A binder to this site on the Type IV secretion protein Rhs from Enterobacteriaceae must cover a largely nonpolar surface without stranding the polar groups within it. Methionines, prolines and aromatic rings, spread over helices and loops, lie among hydroxyls and backbone groups that need hydrogen-bond partners once water is displaced.

The target sequence is: MASVPIPGPGSIVIAGNMREARRQGMSRNMATPSTYYWFYQKVRNGGPWDDKKFDPYFAAFGNFNFGATGTAAGIPANILLMGAGWAQDRAGTSKPEWGKWYEKPPYGDDPTDQRNIREGIDYAIQNGY

The starting design, a three-helix minibinder of 81 residues, is: MPDREMSEEEFEGMKELIRMILANSVSELAVLLKSGIVSEEDVERELQEFKDFFGEKFKDDTEEFERELEKVVRRDRRRRQ

The predicted pose of the binder on its target:
Amino acid sequence: MASVPIPGPGSIVIAGNMREARRQGMSRNMATPSTYYWFYQKVRNGGPWDDKKFDPYFAAFGNFNFGATGTAAGIPANILLMGAGWAQDRAGTSKPEWGKWYEKPPYGDDPTDQRNIREGIDYAIQNGY
Amino acid sequence: MPDREMSEEEFEGMKELIRMILANSVSELAVLLKSGIVSEEDVERELQEFKDFFGEKFKDDTEEFERELEKVVRRDRRRRQ
Repeated sequence: MASVPIPGPGSIVIAGNMREARRQGMSRNMATPSTYYWFYQKVRNGGPWDDKKFDPYFAAFGNFNFGATGTAAGIPANILLMGAGWAQDRAGTSKPEWGKWYEKPPYGDDPTDQRNIREGIDYAIQNGY
Repeated sequence: MPDREMSEEEFEGMKELIRMILANSVSELAVLLKSGIVSEEDVERELQEFKDFFGEKFKDDTEEFERELEKVVRRDRRRRQ
């Protein structure tokens, strides 16, 4: 059973973010190119949902939010997890033992980050997304 | 995603991700079109969005997307006849 990470902004913030994301997934959990573009603008470096903006103290929440909102928007889990790995690689913070973002889990990403993203994905599903 | 210069390895990885997004988008647009939620005009707008975002660097992928959406539209037209 997935639960919103503590410490962090809390479940009200996640719920609002998921509702916003669902509207971009055609209100049907069905992503289109417009949905992917919107999501990228939210989560990219400097975007409003950039998890690097969260204090390291809230890193779990940032990754959880990425998974939860991506799922609410209708983006498949594998694309979300690979995308996080791609971002880790672009940041220069990937490690060889994590593999390549385009191969297999953990997609060149920190396994802890990948777990938090998966928990966010599960949370969205549990909440009807 | 027209970012700065990419290594050959990164470029090929990005093409793989784009192809996954392409496949998902084709599938979702087909469902939305069949259900009447989106029109052919909406499908064309989504194609243009994909082309604009990925640009000339990924032209082969945008052309593949276009061909796949043309198939989706043709199937839908036959279904409605």

Each mutant is made from the working design, the best so far, and compared with it. All structures and effects on binding are computed rather than measured, and are best read as plausible estimates.

The first mutant carries E46F in the binder's second helix. The glutamate lies against target T32 and P33, and hydrogen-bonds to T32 and to both the side chain and backbone of S34. The replacement is predicted to weaken binding greatly, and the binder can no longer be placed with confidence. A phenyl ring cannot make these hydrogen bonds, which is a likely cause.

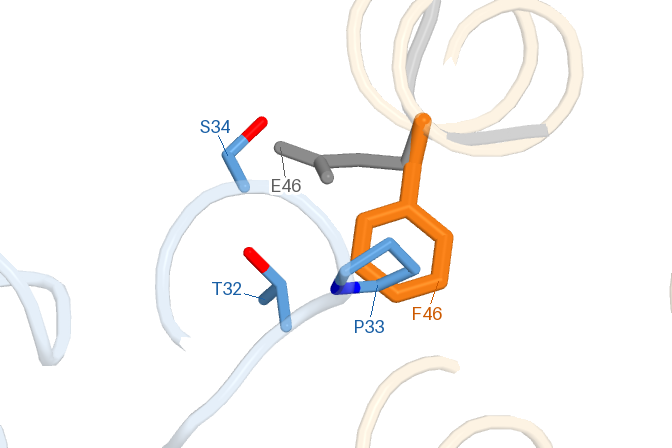
E46F, overlaid on the working design's pose beside target T32, P33 and S34, with the old side chain gray, the new one orange and target residues blue. The close-ups each come from a single predicted structure, whose polar contacts are dashed; the description keeps to bonds found in a majority of the models.

M20Y alters the first helix, where the binder's methionine rests on target N78, I79 and M82. This mutant is far inferior by the score and has no reliable bound arrangement. Methionine can bend to follow an uneven surface, whereas a rigid ring probably cannot.

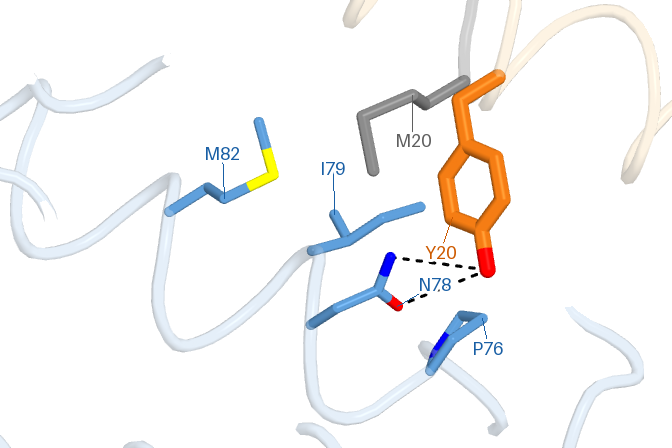
M20Y with target P76, N78, I79 and M82.

The next mutant combines G13Y and F50E. Binder G13, in the first helix, only grazes target W101 and Y102, while F50, in the second, lies on target P33. The pair is predicted to be very harmful, and the geometry of the complex becomes uncertain. Tyrosine might crowd the aromatic rings, or glutamate might bury a charge against proline, but the effects cannot be separated.

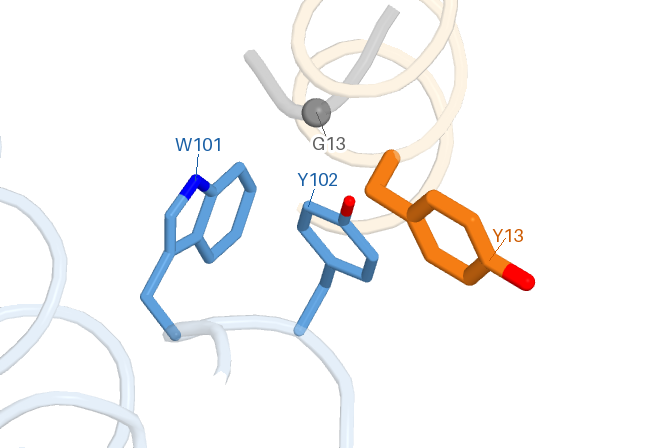
G13Y with target W101 and Y102.

I37R changes a binder loop residue that leans on target R28. It is predicted to diminish binding, and no dependable placement emerges. Isoleucine can lie along the hydrocarbon stem of an arginine, whereas a second arginine would plausibly repel it.

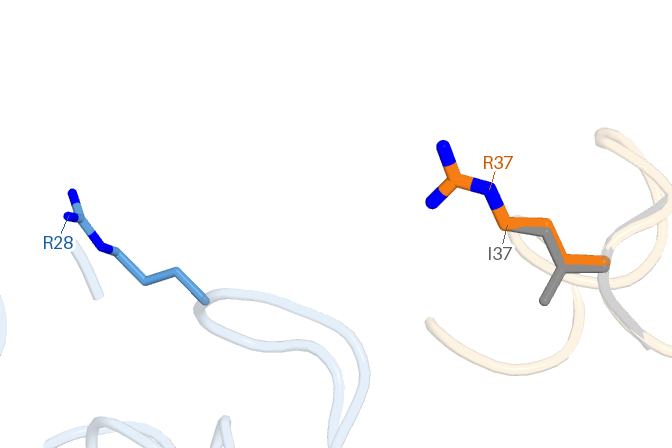
I37R beside target R28.

In the first helix, binder N24 hydrogen-bonds to target Y36 and touches P76. N24A is predicted to weaken binding sharply, leaving a structure too uncertain to interpret. Loss of a polar group near the tyrosine is one possible explanation.

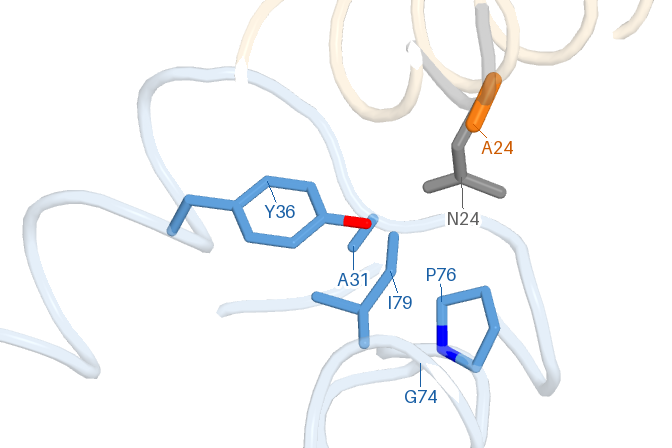
N24A among target A31, Y36, G74, P76 and I79.

S25Q lengthens the neighboring binder residue, which sits against target P33. The mutant is far inferior by the score, again without a trustworthy placement, perhaps because glutamine needs more room than this close approach allows. The starting sequence remains the working design.

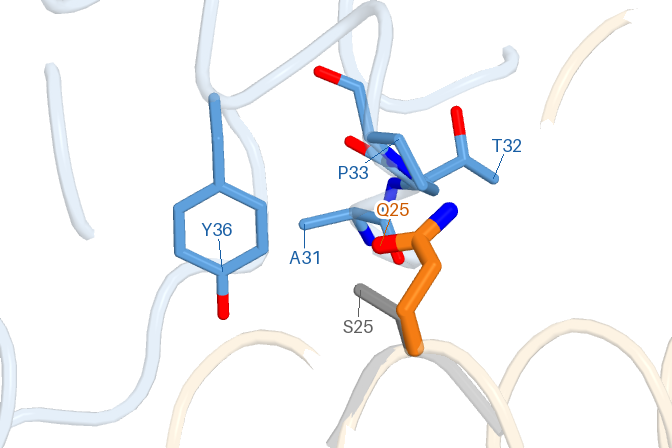
S25Q, overlaid on the working design's pose, with target A31, T32, P33 and Y36.

F50A removes the binder's phenyl ring that meets target P33. It is predicted to strengthen binding greatly, and the mutant becomes the working design. Alanine still reaches P33, while binder L17 gains contact with target M82 and binder F53 with target Y36. The hydrogen bond from binder N24 to Y36 is lost. The ring may have propped the surfaces apart, so that a methyl group lets other residues settle onto the target. A side chain can thus make a contact and still be too large for its place.

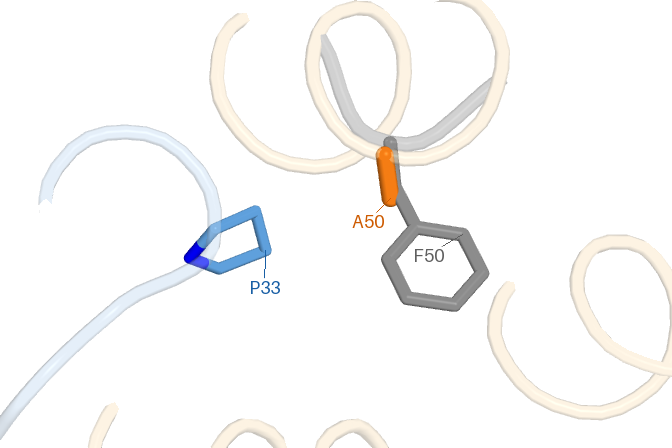
F50A beside target P33.

E28D and E49I are made together. In the working design, E28 of the first helix touches target M30 and hydrogen-bonds to the backbone of A31, while E49 of the second lies against target P33, S34 and Y37. The pair is predicted to boost binding, and both are carried forward. D28 preserves the glutamate's interactions, and I49 keeps P33 and S34 but leaves Y37. Binder N24 regains its bond to target Y36, while binder I37 parts from target R28. A shorter acid may lose less freedom on binding, and isoleucine may better suit the proline, but neither can be credited alone.

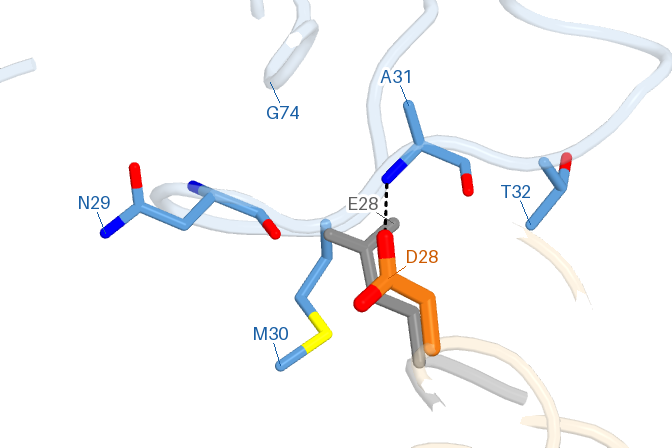
E28D with target N29, M30, A31, T32 and G74.

E46F is now made in this altered background, where the glutamate still touches target P33 and bonds to T32 and S34. It is predicted to be very harmful, with no credible bound structure. The changes nearby apparently do not relieve the need for a polar partner here.

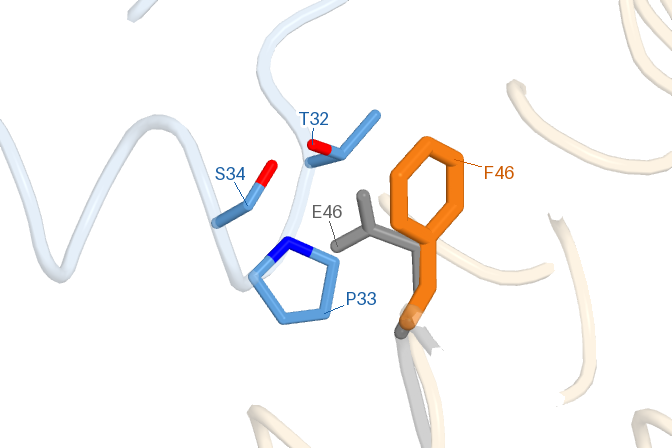
E46F with target T32, P33 and S34.

N24S shortens the binder asparagine that bonds to target Y36 and rests on P76. It is predicted to be helpful and joins the working design. Serine only brushes those two residues, but binder M20 picks up target N78 and binder I37 returns to target R28. The bond to Y36 therefore seems dispensable, as F50A also suggests. Serine may ease the fit while retaining a polarity that alanine lacks, although N24A belongs to a different background and the comparison is imperfect.

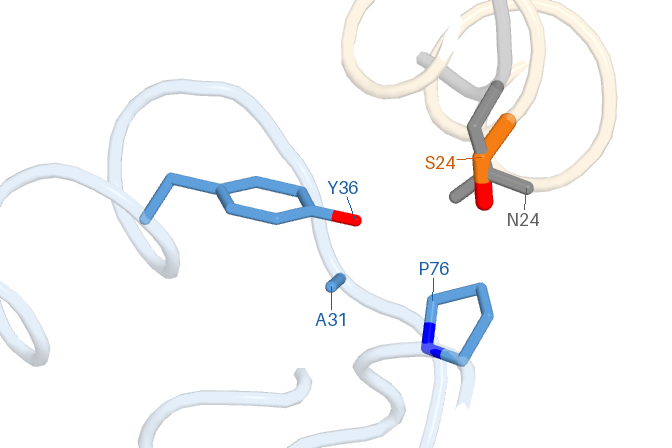
N24S with target A31, Y36 and P76.

L32F enlarges a first-helix residue nestled against M26, R28 and M30 of a target loop. It is predicted to diminish binding greatly. Phenylalanine keeps both methionines but loses R28, and binder M20 slips off target N78. Since both side chains are hydrophobic, shape is the likelier difficulty, with the ring perhaps displacing the helix.

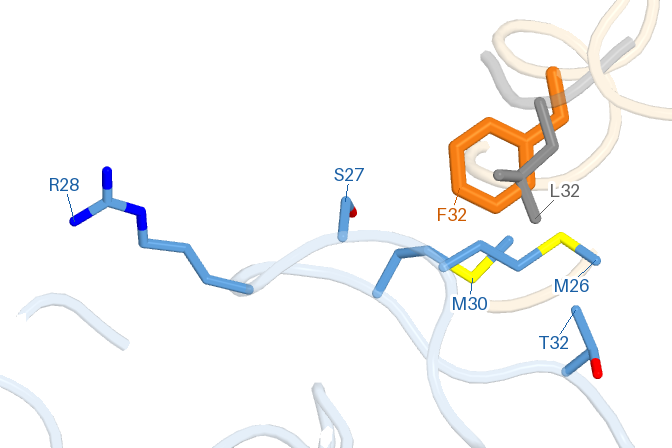
L32F with target M26, S27, R28, M30 and T32.

M20W replaces the binder methionine spanning target N78, I79 and M82. The mutant is inferior by the score. Tryptophan scarcely reaches N78 and I79, and binder L17 and I21 lose target M82 and I79, respectively. Binder I37 also shifts from target R28 to M26. As with tyrosine, a broad ring seems unable to follow the surface that methionine covers.

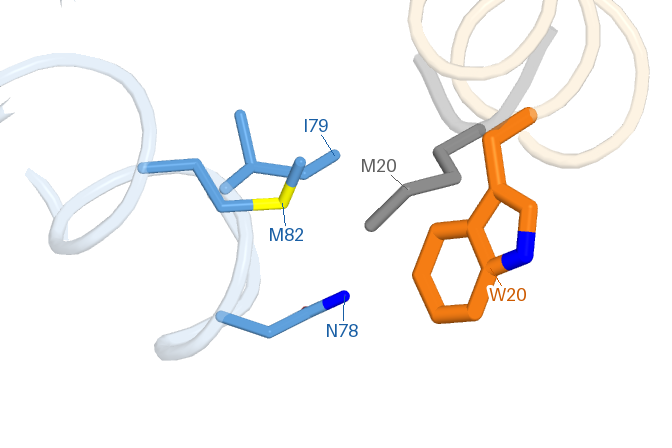
M20W with target N78, I79 and M82.

Another mutant pairs M20S with E46F, changing both that methionine and the glutamate bonded to target T32 and S34. It is predicted to weaken binding severely, and its position on the target is unresolved. Because E46F alone has such an effect, little can be learned about serine at position 20.

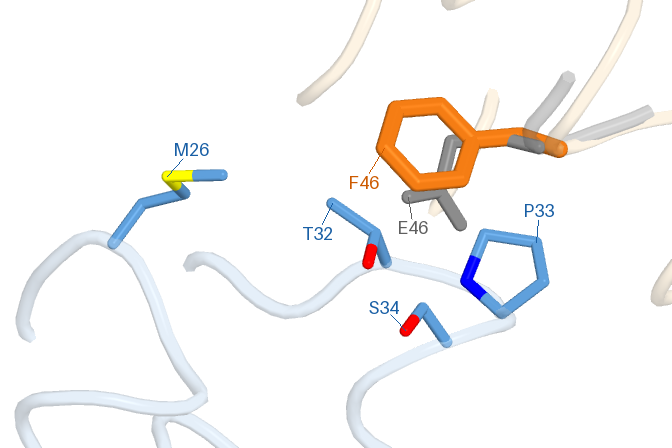
E46F with target M26, T32, P33 and S34.

V31S puts a hydroxyl where the binder's first helix meets target M30. It is predicted to be harmless but brings no clear gain, so valine stays. Serine maintains the contact, suggesting that this position depends little on hydrophobic bulk.

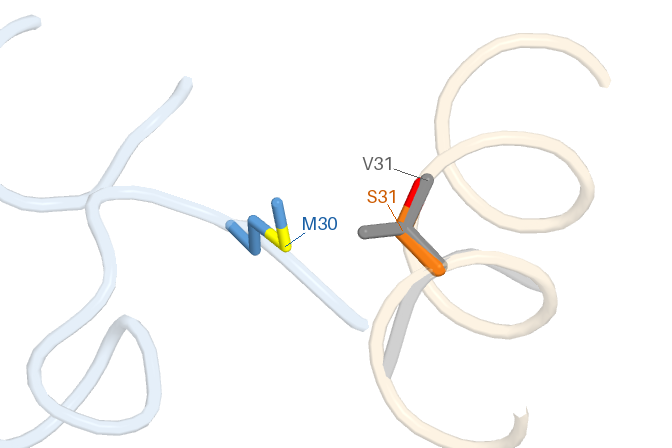
V31S beside target M30.

Binder I21, midway along the first helix, contacts target Y36 and I79. I21Y is far inferior by the score. Tyrosine retains only Y36, while binder M20 loses target N78 and binder S25 loses target P33. Losses on both sides suggest that the longer side chain pushes this stretch of helix out of place.

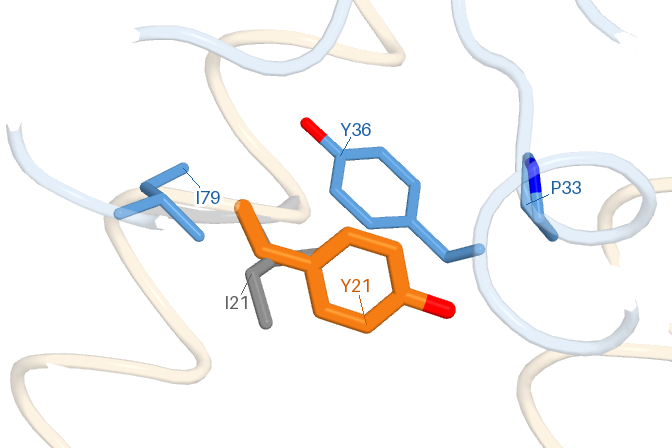
I21Y with target P33, Y36 and I79.

M14L changes the first-helix residue lying against target W86 and W101. Predicted binding is essentially unchanged, and methionine is retained. Leucine reaches both tryptophans, although binder E10 loses its contact with W101. Either medium-sized nonpolar side chain seems adequate for these rings.

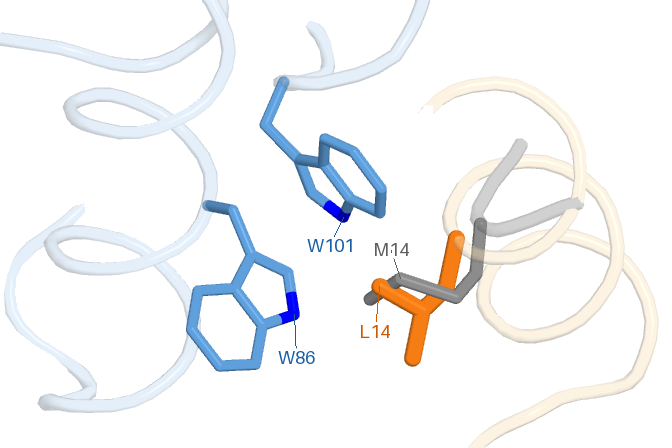
M14L with target W86 and W101.

E46K reverses the charge of the binder residue that lies along target T32, P33 and S34 and bonds to the threonine and serine. It is predicted to be very harmful. Lysine still touches T32 and P33 and bonds to S34, but the bonds to T32 and the S34 backbone disappear. A carboxylate accepts hydrogen bonds from hydroxyls and backbone NH groups, whereas lysine's amino group donates them. A need for an acceptor would explain both this result and E46F.

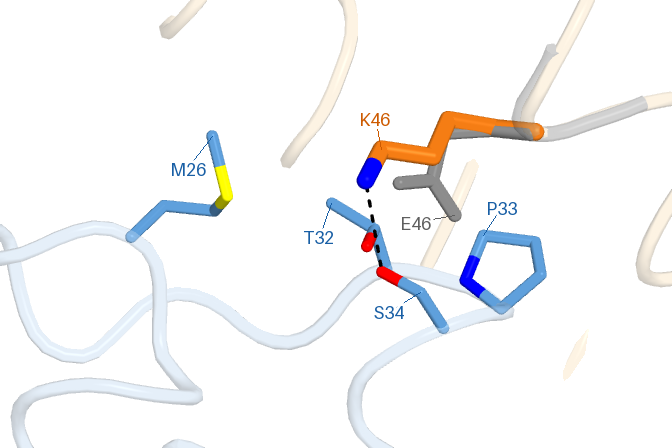
E46K with target M26, T32, P33 and S34.

E10Q and L29V both alter the first helix. Binder E10 rests on target W101 and Y102, near the like charge of D89, and binder L29 touches target T32. Together they are predicted to weaken binding, and neither is kept. Q10 hydrogen-bonds to D89 but leaves the rings, while V29 keeps T32. Binder R4 gains contact with target R90 and binder E9 bonds to target Y102, yet binder M20 loses target N78 and I79, and binder I37 loses target R28. Lost packing may outweigh the relief of repulsion, though neither replacement can be blamed individually.

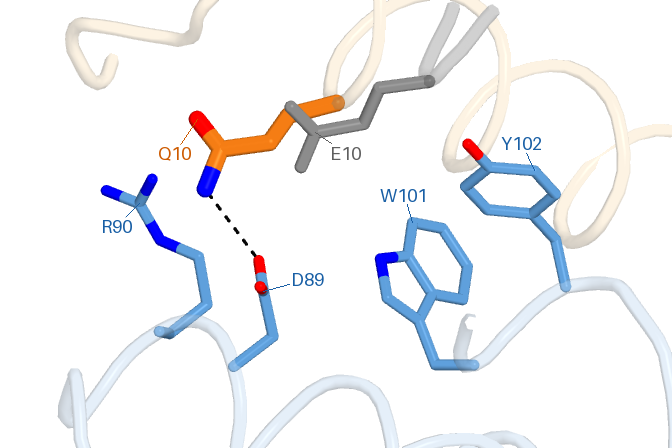
E10Q with target D89, R90, W101 and Y102.

The best design of the series carries N24S, E28D, E49I and F50A. It is far superior to the start by the score, and its interface is predicted with confidence.

Its sequence is: MPDREMSEEEFEGMKELIRMILASSVSDLAVLLKSGIVSEEDVERELQIAKDFFGEKFKDDTEEFERELEKVVRRDRRRRQ

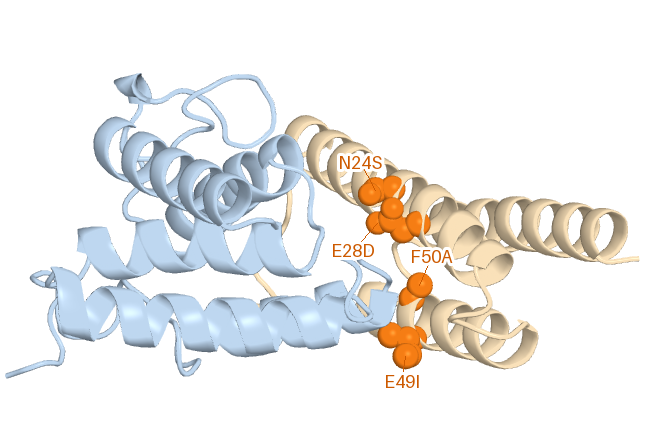
The final complex, with the target pale blue, the binder pale orange and the side chains that differ from the start shown as orange spheres.

For this target, the predictions favor a hydrogen-bond acceptor set within closely fitted nonpolar contacts. Binder E46 supplies that acceptor to target T32 and S34, and neither phenylalanine nor lysine substitutes for it. Around target P33, they favor small residues at binder positions 25 and 50, with a small polar serine nearby at 24. Binder D28, bonded to the backbone of target A31, and binder I49, beside P33, are supported only as a pair.

Along the first helix, the predictions favor nonaromatic, hydrophobic side chains: M20 and I21 over the patch around target I79, and L32 against the target's methionine-bearing loop. Binder L17 and F53 extend the modelled packing but are untested, while position 14 tolerates leucine and position 31 serine. The changes to avoid are aromatic rings at binder positions 20, 21 and 32, added length at 25, a positive charge at 37 facing target R28, and loss of the carboxylate at 46.